# Reshaping a nanobody against a TusA family sulfurtransferase

The target is a TusA family sulfurtransferase from Piscirickettsiaceae, or possibly one domain of it. The site lies mostly on its strands, with neighboring loops and a helical stretch near the N-terminus. None of these binders has been made or tested, and all structures and binding effects are computed.

Target sequence: MPSIKEHNPKEIIDATGLKCPMPVIKLQQAVRKLAEGEIVSIIFTDPGAEKDIKMWSKINRHHVIESLEEQTQALTSYQIFIKVKSTS

Starting nanobody: QVQLVESGGGLVQAGGSLRLSCAASGFTEYIFYMHWYRQAPGKEREWVAAIIWSVNSTHYADSVKGRFTISRDNAKNTVYLQMNSLKPEDTAVYYCNVKAYSSGGKRYDYWGQGTQVTVSA

This is the structural model for those sequences.
Amino acid sequence: MPSIKEHNPKEIIDATGLKCPMPVIKLQQAVRKLAEGEIVSIIFTDPGAEKDIKMWSKINRHHVIESLEEQTQALTSYQIFIKVKSTS
Amino acid sequence: QVQLVESGGGLVQAGGSLRLSCAASGFTEYIFYMHWYRQAPGKEREWVAAIIWSVNSTHYADSVKGRFTISRDNAKNTVYLQMNSLKPEDTAVYYCNVKAYSSGGKRYDYWGQGTQVTVSA
């Protein structure tokens, strides 16, 4: 398995501080510019967005390849890496 | 070998400034966050500040907001903690902490040995 470092995403979306639905909207906008097999990553802090992003990816046949979560005393942060699949 | 090496601690008068460094080397895992923690004698280790590696997003404990600034030098794999307006209650051993991730999201914790900061009245 390739290491997380080797994913080398085309874009890393900073959605920290944004509330639903804004993180998934930014992801949608970024993915429109990407080809099949390209990787995008999104970083966010709203726990409600994790479910939205994963569901959106599944519906659109994108592949969540890594999902990271880290908690500080101030907040929890998330990073998801998604491999784009062609639309059918 | 994985190493975290803190430096920059010392003795300073209240109102003064110090800049701590944490040099990271030997990591093959993905670093999501780098953190600073501190521990005063007889107290539990407390979180101070953190920086998200890839997007330079920073977060601070309420007790240090406005006085401390965390930053990163990507070229040197080094994280800094600029501490201004120091108070005697900031006296502690300061630790660098990295949570590194392998494939599948398994997390590993790494800690430095710490650097002493002493703030005199």

Residues are numbered sequentially along each chain, without an antibody numbering scheme. Every change is in the nanobody, and each mutant is compared with the parent sequence, the best design so far.

## H35A/S103N

His35 in CDR1 hydrogen-bonds to target Glu70, and Ser103 in CDR3 to target Glu66. Is H35A/S103N predicted to be an improvement or a regression?

A regression, with no reliable pose. Alanine cannot replace histidine's hydrogen bond, which may matter, though the two changes cannot be separated.

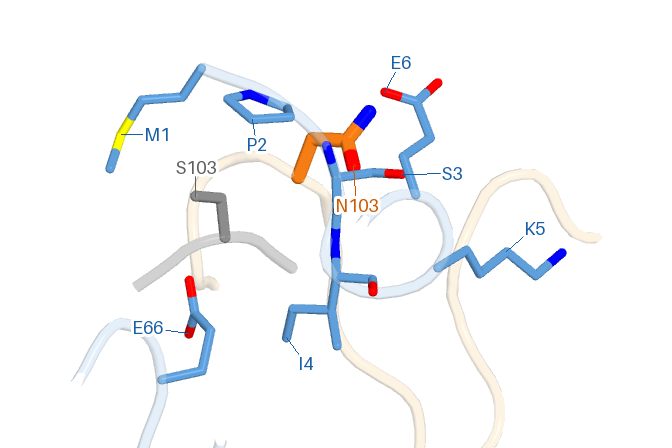
S103N laid onto the parent's pose near target Ile4, Lys5 and Glu66, with the old side chain gray, the new one orange and target residues blue. Throughout, dashed lines are the polar contacts of just the one model drawn; the discussion ignores those that don't recur across predictions.

## Y30L/Y33A/G104L

In CDR1, Tyr30 lies against target Ile4, Lys5, Leu68, Gln79 and Phe81, hydrogen-bonding to Gln79. Tyr33 meets target Glu70, Thr72 and Ser77, hydrogen-bonding to Ser77. In CDR3, the Gly104 backbone bonds to target Glu66. Does Y30L/Y33A/G104L hold the target more firmly in the model?

No, far less firmly, and its placement is uncertain. Removing both rings and their hydroxyls plausibly costs packing and hydrogen bonds, but Leu104 could also contribute.

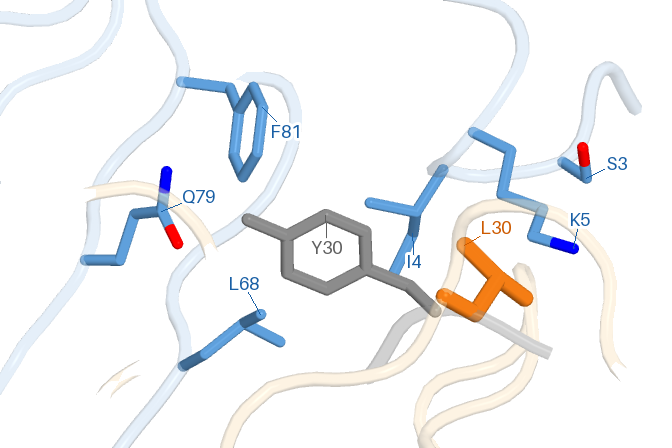
Y30L laid onto the parent's pose beside target Ile4, Lys5, Leu68, Gln79 and Phe81.

## N56G

Asn56 in CDR2 makes no lasting contact with the target. Would N56G be expected to lose grip?

No, its predicted grip tightens, and it becomes the parent sequence. Gly56 makes no lasting contact either, but Val55 now reaches target Ile12 and Ser57 hydrogen-bonds to target Asp14, while Tyr33 leaves target Thr72. Glycine's backbone freedom probably lets the loop settle closer.

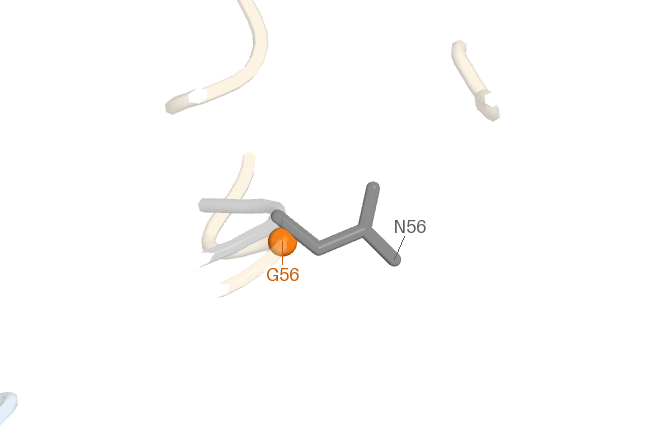
N56G, with no target residue near enough to be drawn.

## F32L/Y33R/K99R

Phe32 in CDR1 nestles among target Ile43, Leu68, Glu70, Ser77, Tyr78 and Gln79. Tyr33 contacts target Glu70 and Ser77, and Lys99 in CDR3 leans on Glu70. Does F32L/Y33R/K99R lose predicted affinity?

Yes, a great deal, and no dependable pose emerges. Arginine might seem suited to a nearby glutamate, but any benefit may be outweighed by losing the aromatic rings.

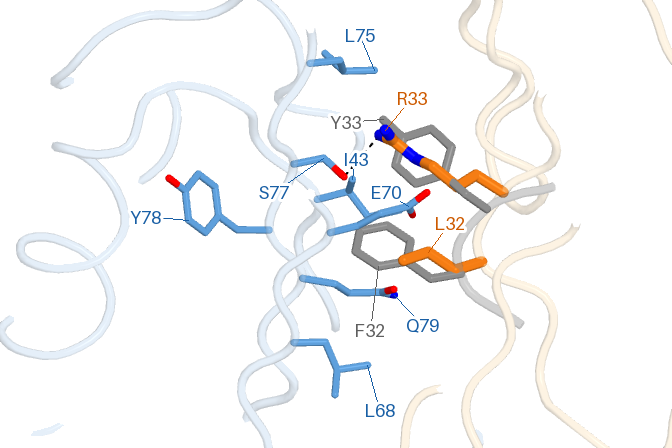
F32L and Y33R near target Ile43, Leu68, Glu70, Ser77 and Gln79.

## V55I

Val55 in CDR2 rests against target Ile12, Asp14 and Ile43. Is V55I a gain, a loss or neutral for predicted binding?

Neutral, so the parent sequence stays. Ile55 touches Asp14 and Ile43 but not Ile12. This patch seems to accept either branched hydrophobic side chain.

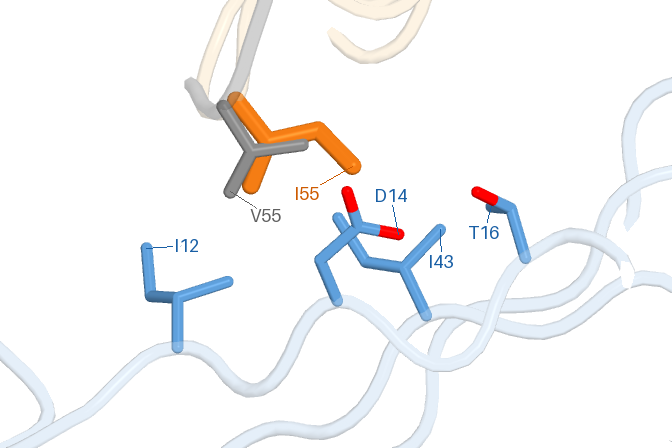
V55I beside target Ile12, Asp14, Thr16 and Ile43.

## V55I/S102K/G104A

Val55 still meets target Ile12, Asp14 and Ile43. In CDR3, Ser102 only grazes target Ile4 and Glu66, and the Gly104 backbone bonds to Glu66. Does V55I/S102K/G104A improve or regress in modelled binding?

It improves, and all three changes are carried forward. Ile55 keeps valine's contacts, Ala104 keeps the Glu66 bond, and Lys102 forms a backbone-to-backbone hydrogen bond with Ile4. Tyr33 regains target Thr72, while Gly105 loses a backbone bond to Glu66. Since V55I alone was neutral, a better-seated CDR3 is a plausible cause, though neither change there can claim the credit.

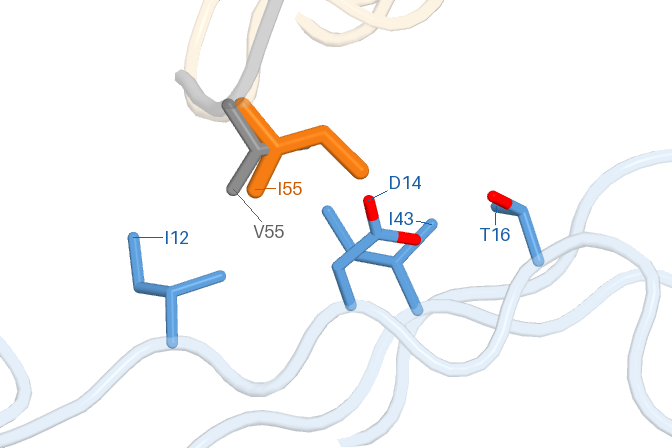
V55I with target Ile12, Asp14, Thr16 and Ile43.

## F27Y/F32W

Phe27 in CDR1 bonds through its backbone to target Lys5, and Phe32 sits among target Ile43, Leu68, Glu70 and Ser77 to Gln79. Is F27Y/F32W predicted to bind more firmly?

No, much less firmly, with no trustworthy pose. Tryptophan may be too bulky for the space at position 32, although F27Y could share the blame.

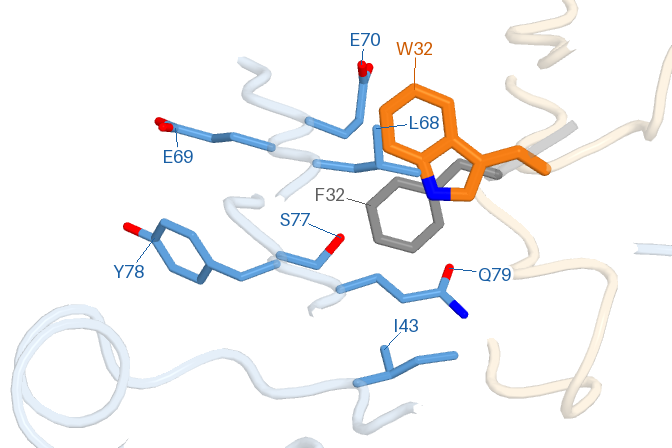
F32W among target Ile43, Leu68, Glu70, Ser77, Tyr78 and Gln79.

## F27I/I52F

Phe27 has its backbone bond to target Lys5, and Ile52 in CDR2 touches target Ile43. Would F27I/I52F loosen the modelled grip?

Yes, greatly. Ile27 has no stable contact, and Thr28 takes over the Lys5 bond. Phe52 spreads across target Thr16, Ile43, Leu75 and Ser77, Trp47 gains a backbone bond to target Gln73, and Tyr101 reaches target Ile4. However, Phe32 loses target Ile43 and Leu68, and Tyr33 loses its Ser77 bond. Either change may unseat CDR1, which the new contacts apparently cannot offset.

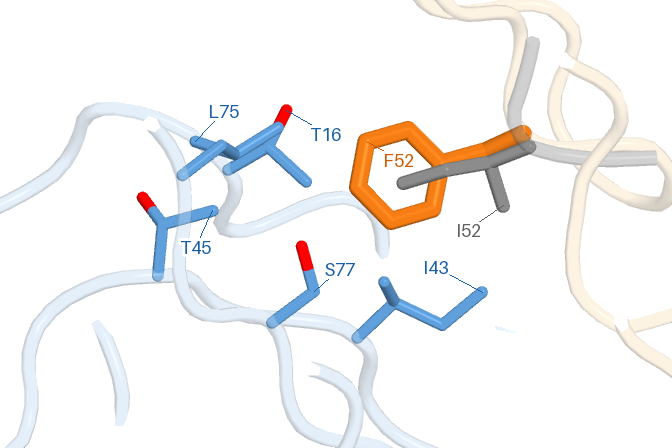
I52F near target Thr16, Ile43, Thr45, Leu75 and Ser77.

## F32L/I55V

Phe32 occupies its place between target Ile43, Leu68, Glu70 and Ser77 to Gln79, while Ile55 covers target Ile12, Asp14 and Ile43. Is F32L/I55V expected to lose affinity?

Yes, predicted affinity drops sharply and the pose is unresolved. Valine and isoleucine performed alike at 55 in an earlier parent, so suspicion falls on Leu32, which lacks phenylalanine's broad, flat face.

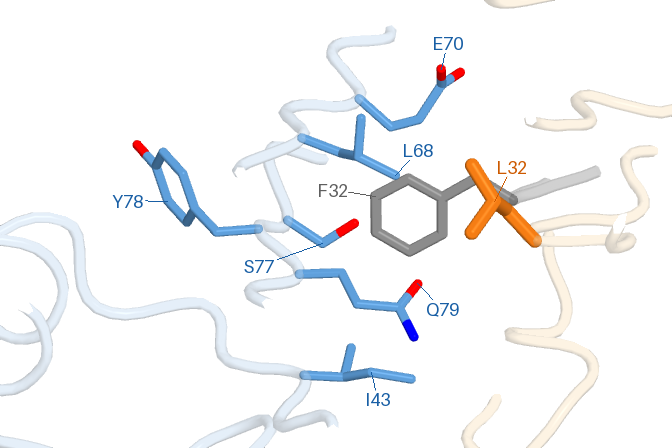
F32L beside target Ile43, Leu68, Glu70, Ser77, Tyr78 and Gln79.

## Y30W/S57T

Tyr30 contacts target Ile4, Lys5, Leu68, Gln79 and Phe81, with a hydrogen bond to Gln79. Ser57 in CDR2 bonds to target Asp14. Should Y30W/S57T be labelled a predicted gain, a loss or neutral?

A gain, and this mutant becomes the parent sequence. Trp30 keeps Ile4, Phe81 and the Gln79 bond, exchanging Lys5 and Leu68 for target Ile12. Thr57 merely brushes target Asp14 and Thr16, and Lys102 now touches target Ser3. The larger ring probably suits this hydrophobic patch while still offering a hydrogen-bond donor, but its effect is not isolated.

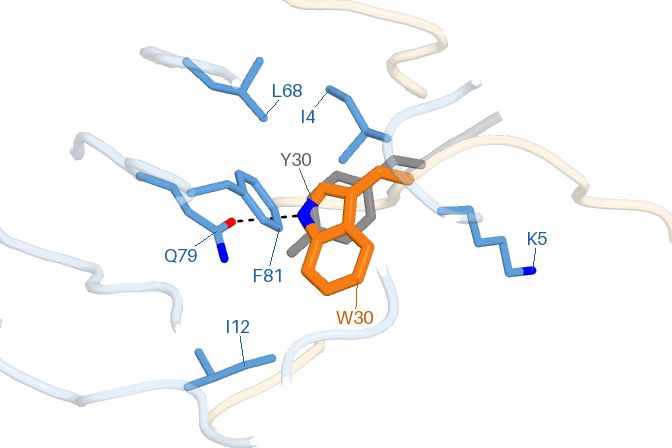
Y30W among target Ile4, Lys5, Ile12, Leu68, Gln79 and Phe81.

## I52Y/T57N/S103M

Ile52 rests on target Ile43. Thr57 skims target Asp14 and Thr16, and Ser103 now only skims target Ile4, Glu66 and Leu68. In predicted binding, is I52Y/T57N/S103M an improvement or a regression?

A large regression, without a credible pose. As in the I52F mutant, a ring at 52 may crowd the interface, though other changes accompany it both times.

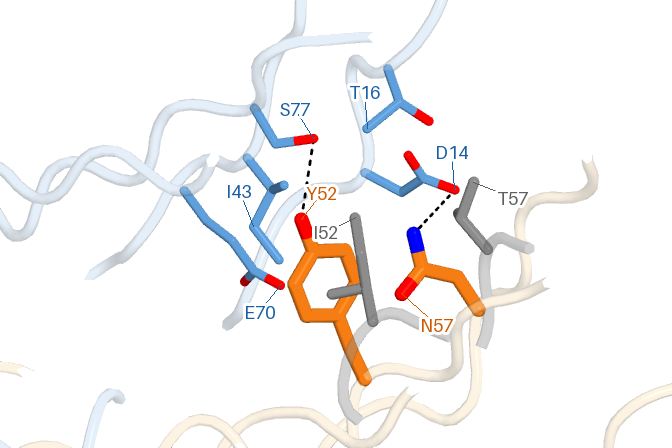
I52Y and T57N near target Asp14, Thr16, Ile43, Glu70 and Ser77.

## Y33K/Y101R

Tyr33 lies against target Glu70, Thr72 and Ser77, bonding to Ser77. Tyr101 in CDR3 covers target Leu68 and Glu70, hydrogen-bonding to Glu70 and the Glu69 backbone. Does Y33K/Y101R leave the target more firmly bound in the model?

No, far less firmly, and the pose shifts. Lys33 retains only the Ser77 bond. Arg101 keeps Leu68, forms a salt bridge with target Glu6 and bonds to target Gln79. His35 gains Thr72 and Arg107 bonds to the Glu69 backbone, but Phe27 loses target Lys5, and Phe32 loses target Ile43 and Glu69. The salt bridge seems a poor trade for the tyrosines' fit around Glu70.

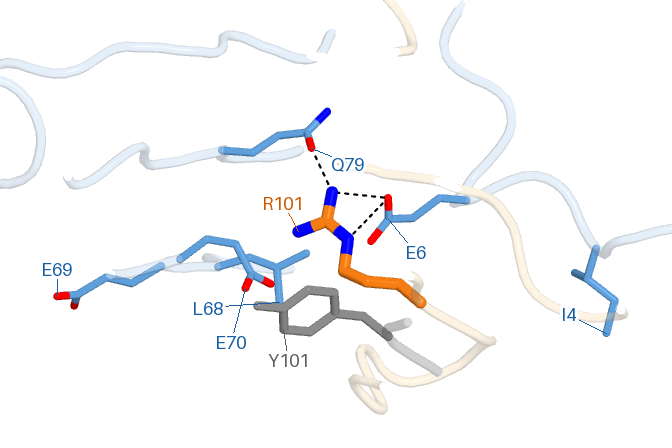
Y101R with target Ile4, Glu6, Leu68, Glu69, Glu70 and Gln79.

## Y33H

Tyr33 spans target Glu70, Thr72 and Ser77, with its hydrogen bond to Ser77. Would Y33H be predicted to lose grip?

No, its grip stays about the same, and the change is not kept. His33 lies against Glu70 and hydrogen-bonds there instead. Thr57 gains target Thr16, while Phe32 loses target Glu69. Another polar ring can apparently substitute, so the Ser77 bond looks dispensable.

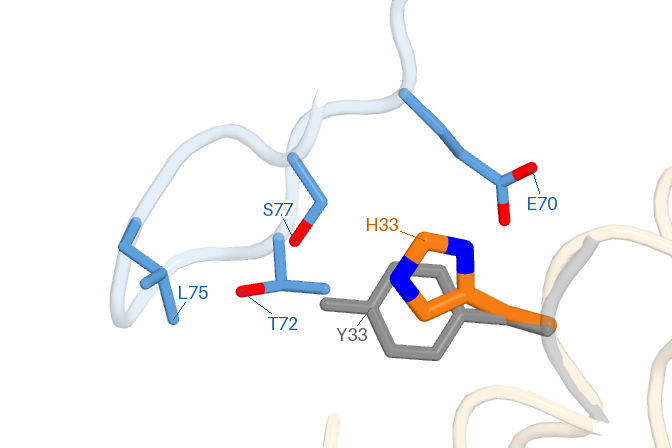
Y33H beside target Glu70, Thr72, Leu75 and Ser77.

## F32Y

Phe32 is surrounded by target Ile43, Leu68 to Glu70, and Ser77 to Gln79. Does F32Y lose computed affinity?

Yes, heavily, and the model cannot place it with confidence. Here a single added hydroxyl is responsible. The space probably has no room or hydrogen-bond partner for it, consistent with a close fit to phenylalanine.

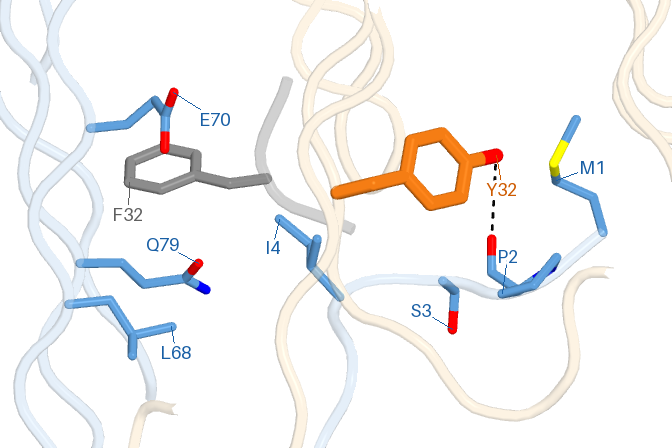
F32Y with target Met1 to Ile4, Leu68, Glu70 and Gln79.

## K99R

Lys99 leans on target Glu70. Is K99R a gain, a loss or neutral in the prediction?

Neutral, and the parent sequence is retained. Arg99 keeps Glu70 and adds a hydrogen bond to the target's Gln71 backbone, while Phe32 loses target Glu69. Either long, positive side chain seems to serve, suggesting that the F32L/Y33R/K99R loss came from CDR1.

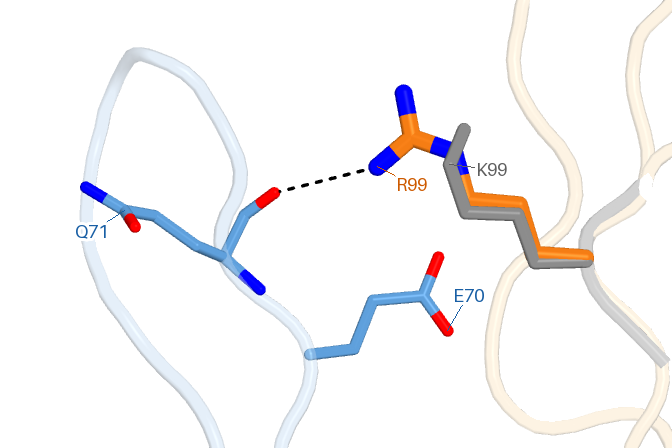
K99R beside target Glu70 and Gln71.

## F32L/K102S

Phe32 contacts target Ile43, Leu68 to Glu70, and Ser77 to Gln79. Lys102 touches target Ser3 and pairs backbones with target Ile4. Is F32L/K102S a predicted improvement or a regression?

A large regression, with no settled pose. Every mutant carrying Leu32 fares this way, which points to the missing ring, although reverting position 102 may add to the loss.

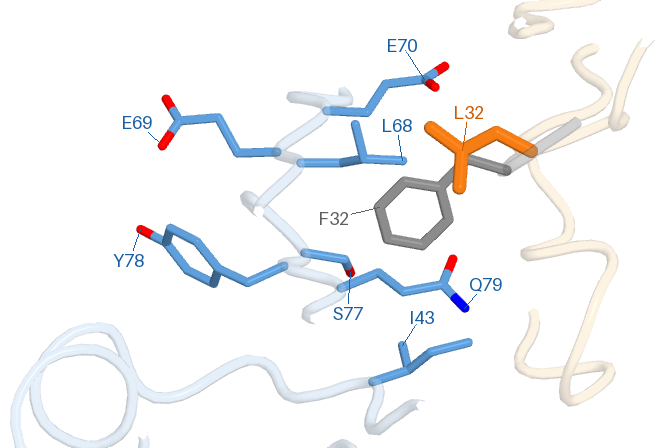
F32L laid onto the parent's pose among target Ile43, Leu68, Glu70, Ser77 and Gln79.

## The resulting design

The best design overall is the Y30W/S57T mutant, which carries Y30W/V55I/N56G/S57T/S102K/G104A relative to the start. Its predicted binding is far better than the starting nanobody's, and its interface is modelled with confidence.

Final nanobody: QVQLVESGGGLVQAGGSLRLSCAASGFTEWIFYMHWYRQAPGKEREWVAAIIWSIGTTHYADSVKGRFTISRDNAKNTVYLQMNSLKPEDTAVYYCNVKAYKSAGKRYDYWGQGTQVTVSA

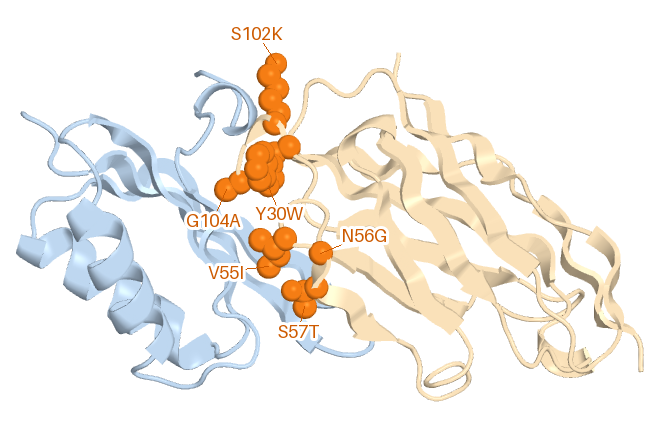
The final complex, with the target pale blue, the nanobody pale orange and side chains that differ from the start as orange spheres.

## What this target wants from a binder

Above all, the predictions favor phenylalanine at nanobody position 32, between target Ile43, Leu68, Glu70 and Gln79. Beside it, they favor a large aromatic hydrogen-bond donor at 30, facing target Ile4, Ile12, Gln79 and Phe81. Target Glu70 is well served by tyrosine or histidine at 33, lysine or arginine at 99, and the retained His35 and Tyr101.

In CDR2, the favored pattern is Ile52 and valine or isoleucine at 55 over target Ile43, followed by glycine at 56. Backbone hydrogen bonds from Phe27, Lys102 and Ala104 reach target Lys5, Ile4 and Glu66, while framework Trp47 covers target Thr72 to Ala74 and His59 meets target Leu75.

The clearest thing to avoid is replacing Phe32, even with tyrosine. The predictions also disfavor mutants with a ring at 52, a replacement for Phe27, or a non-aromatic residue at 30, 33 or 101, though those changes appear only in combinations. Extra contacts bring no predicted benefit in the mutants that disturb the seating of CDR1.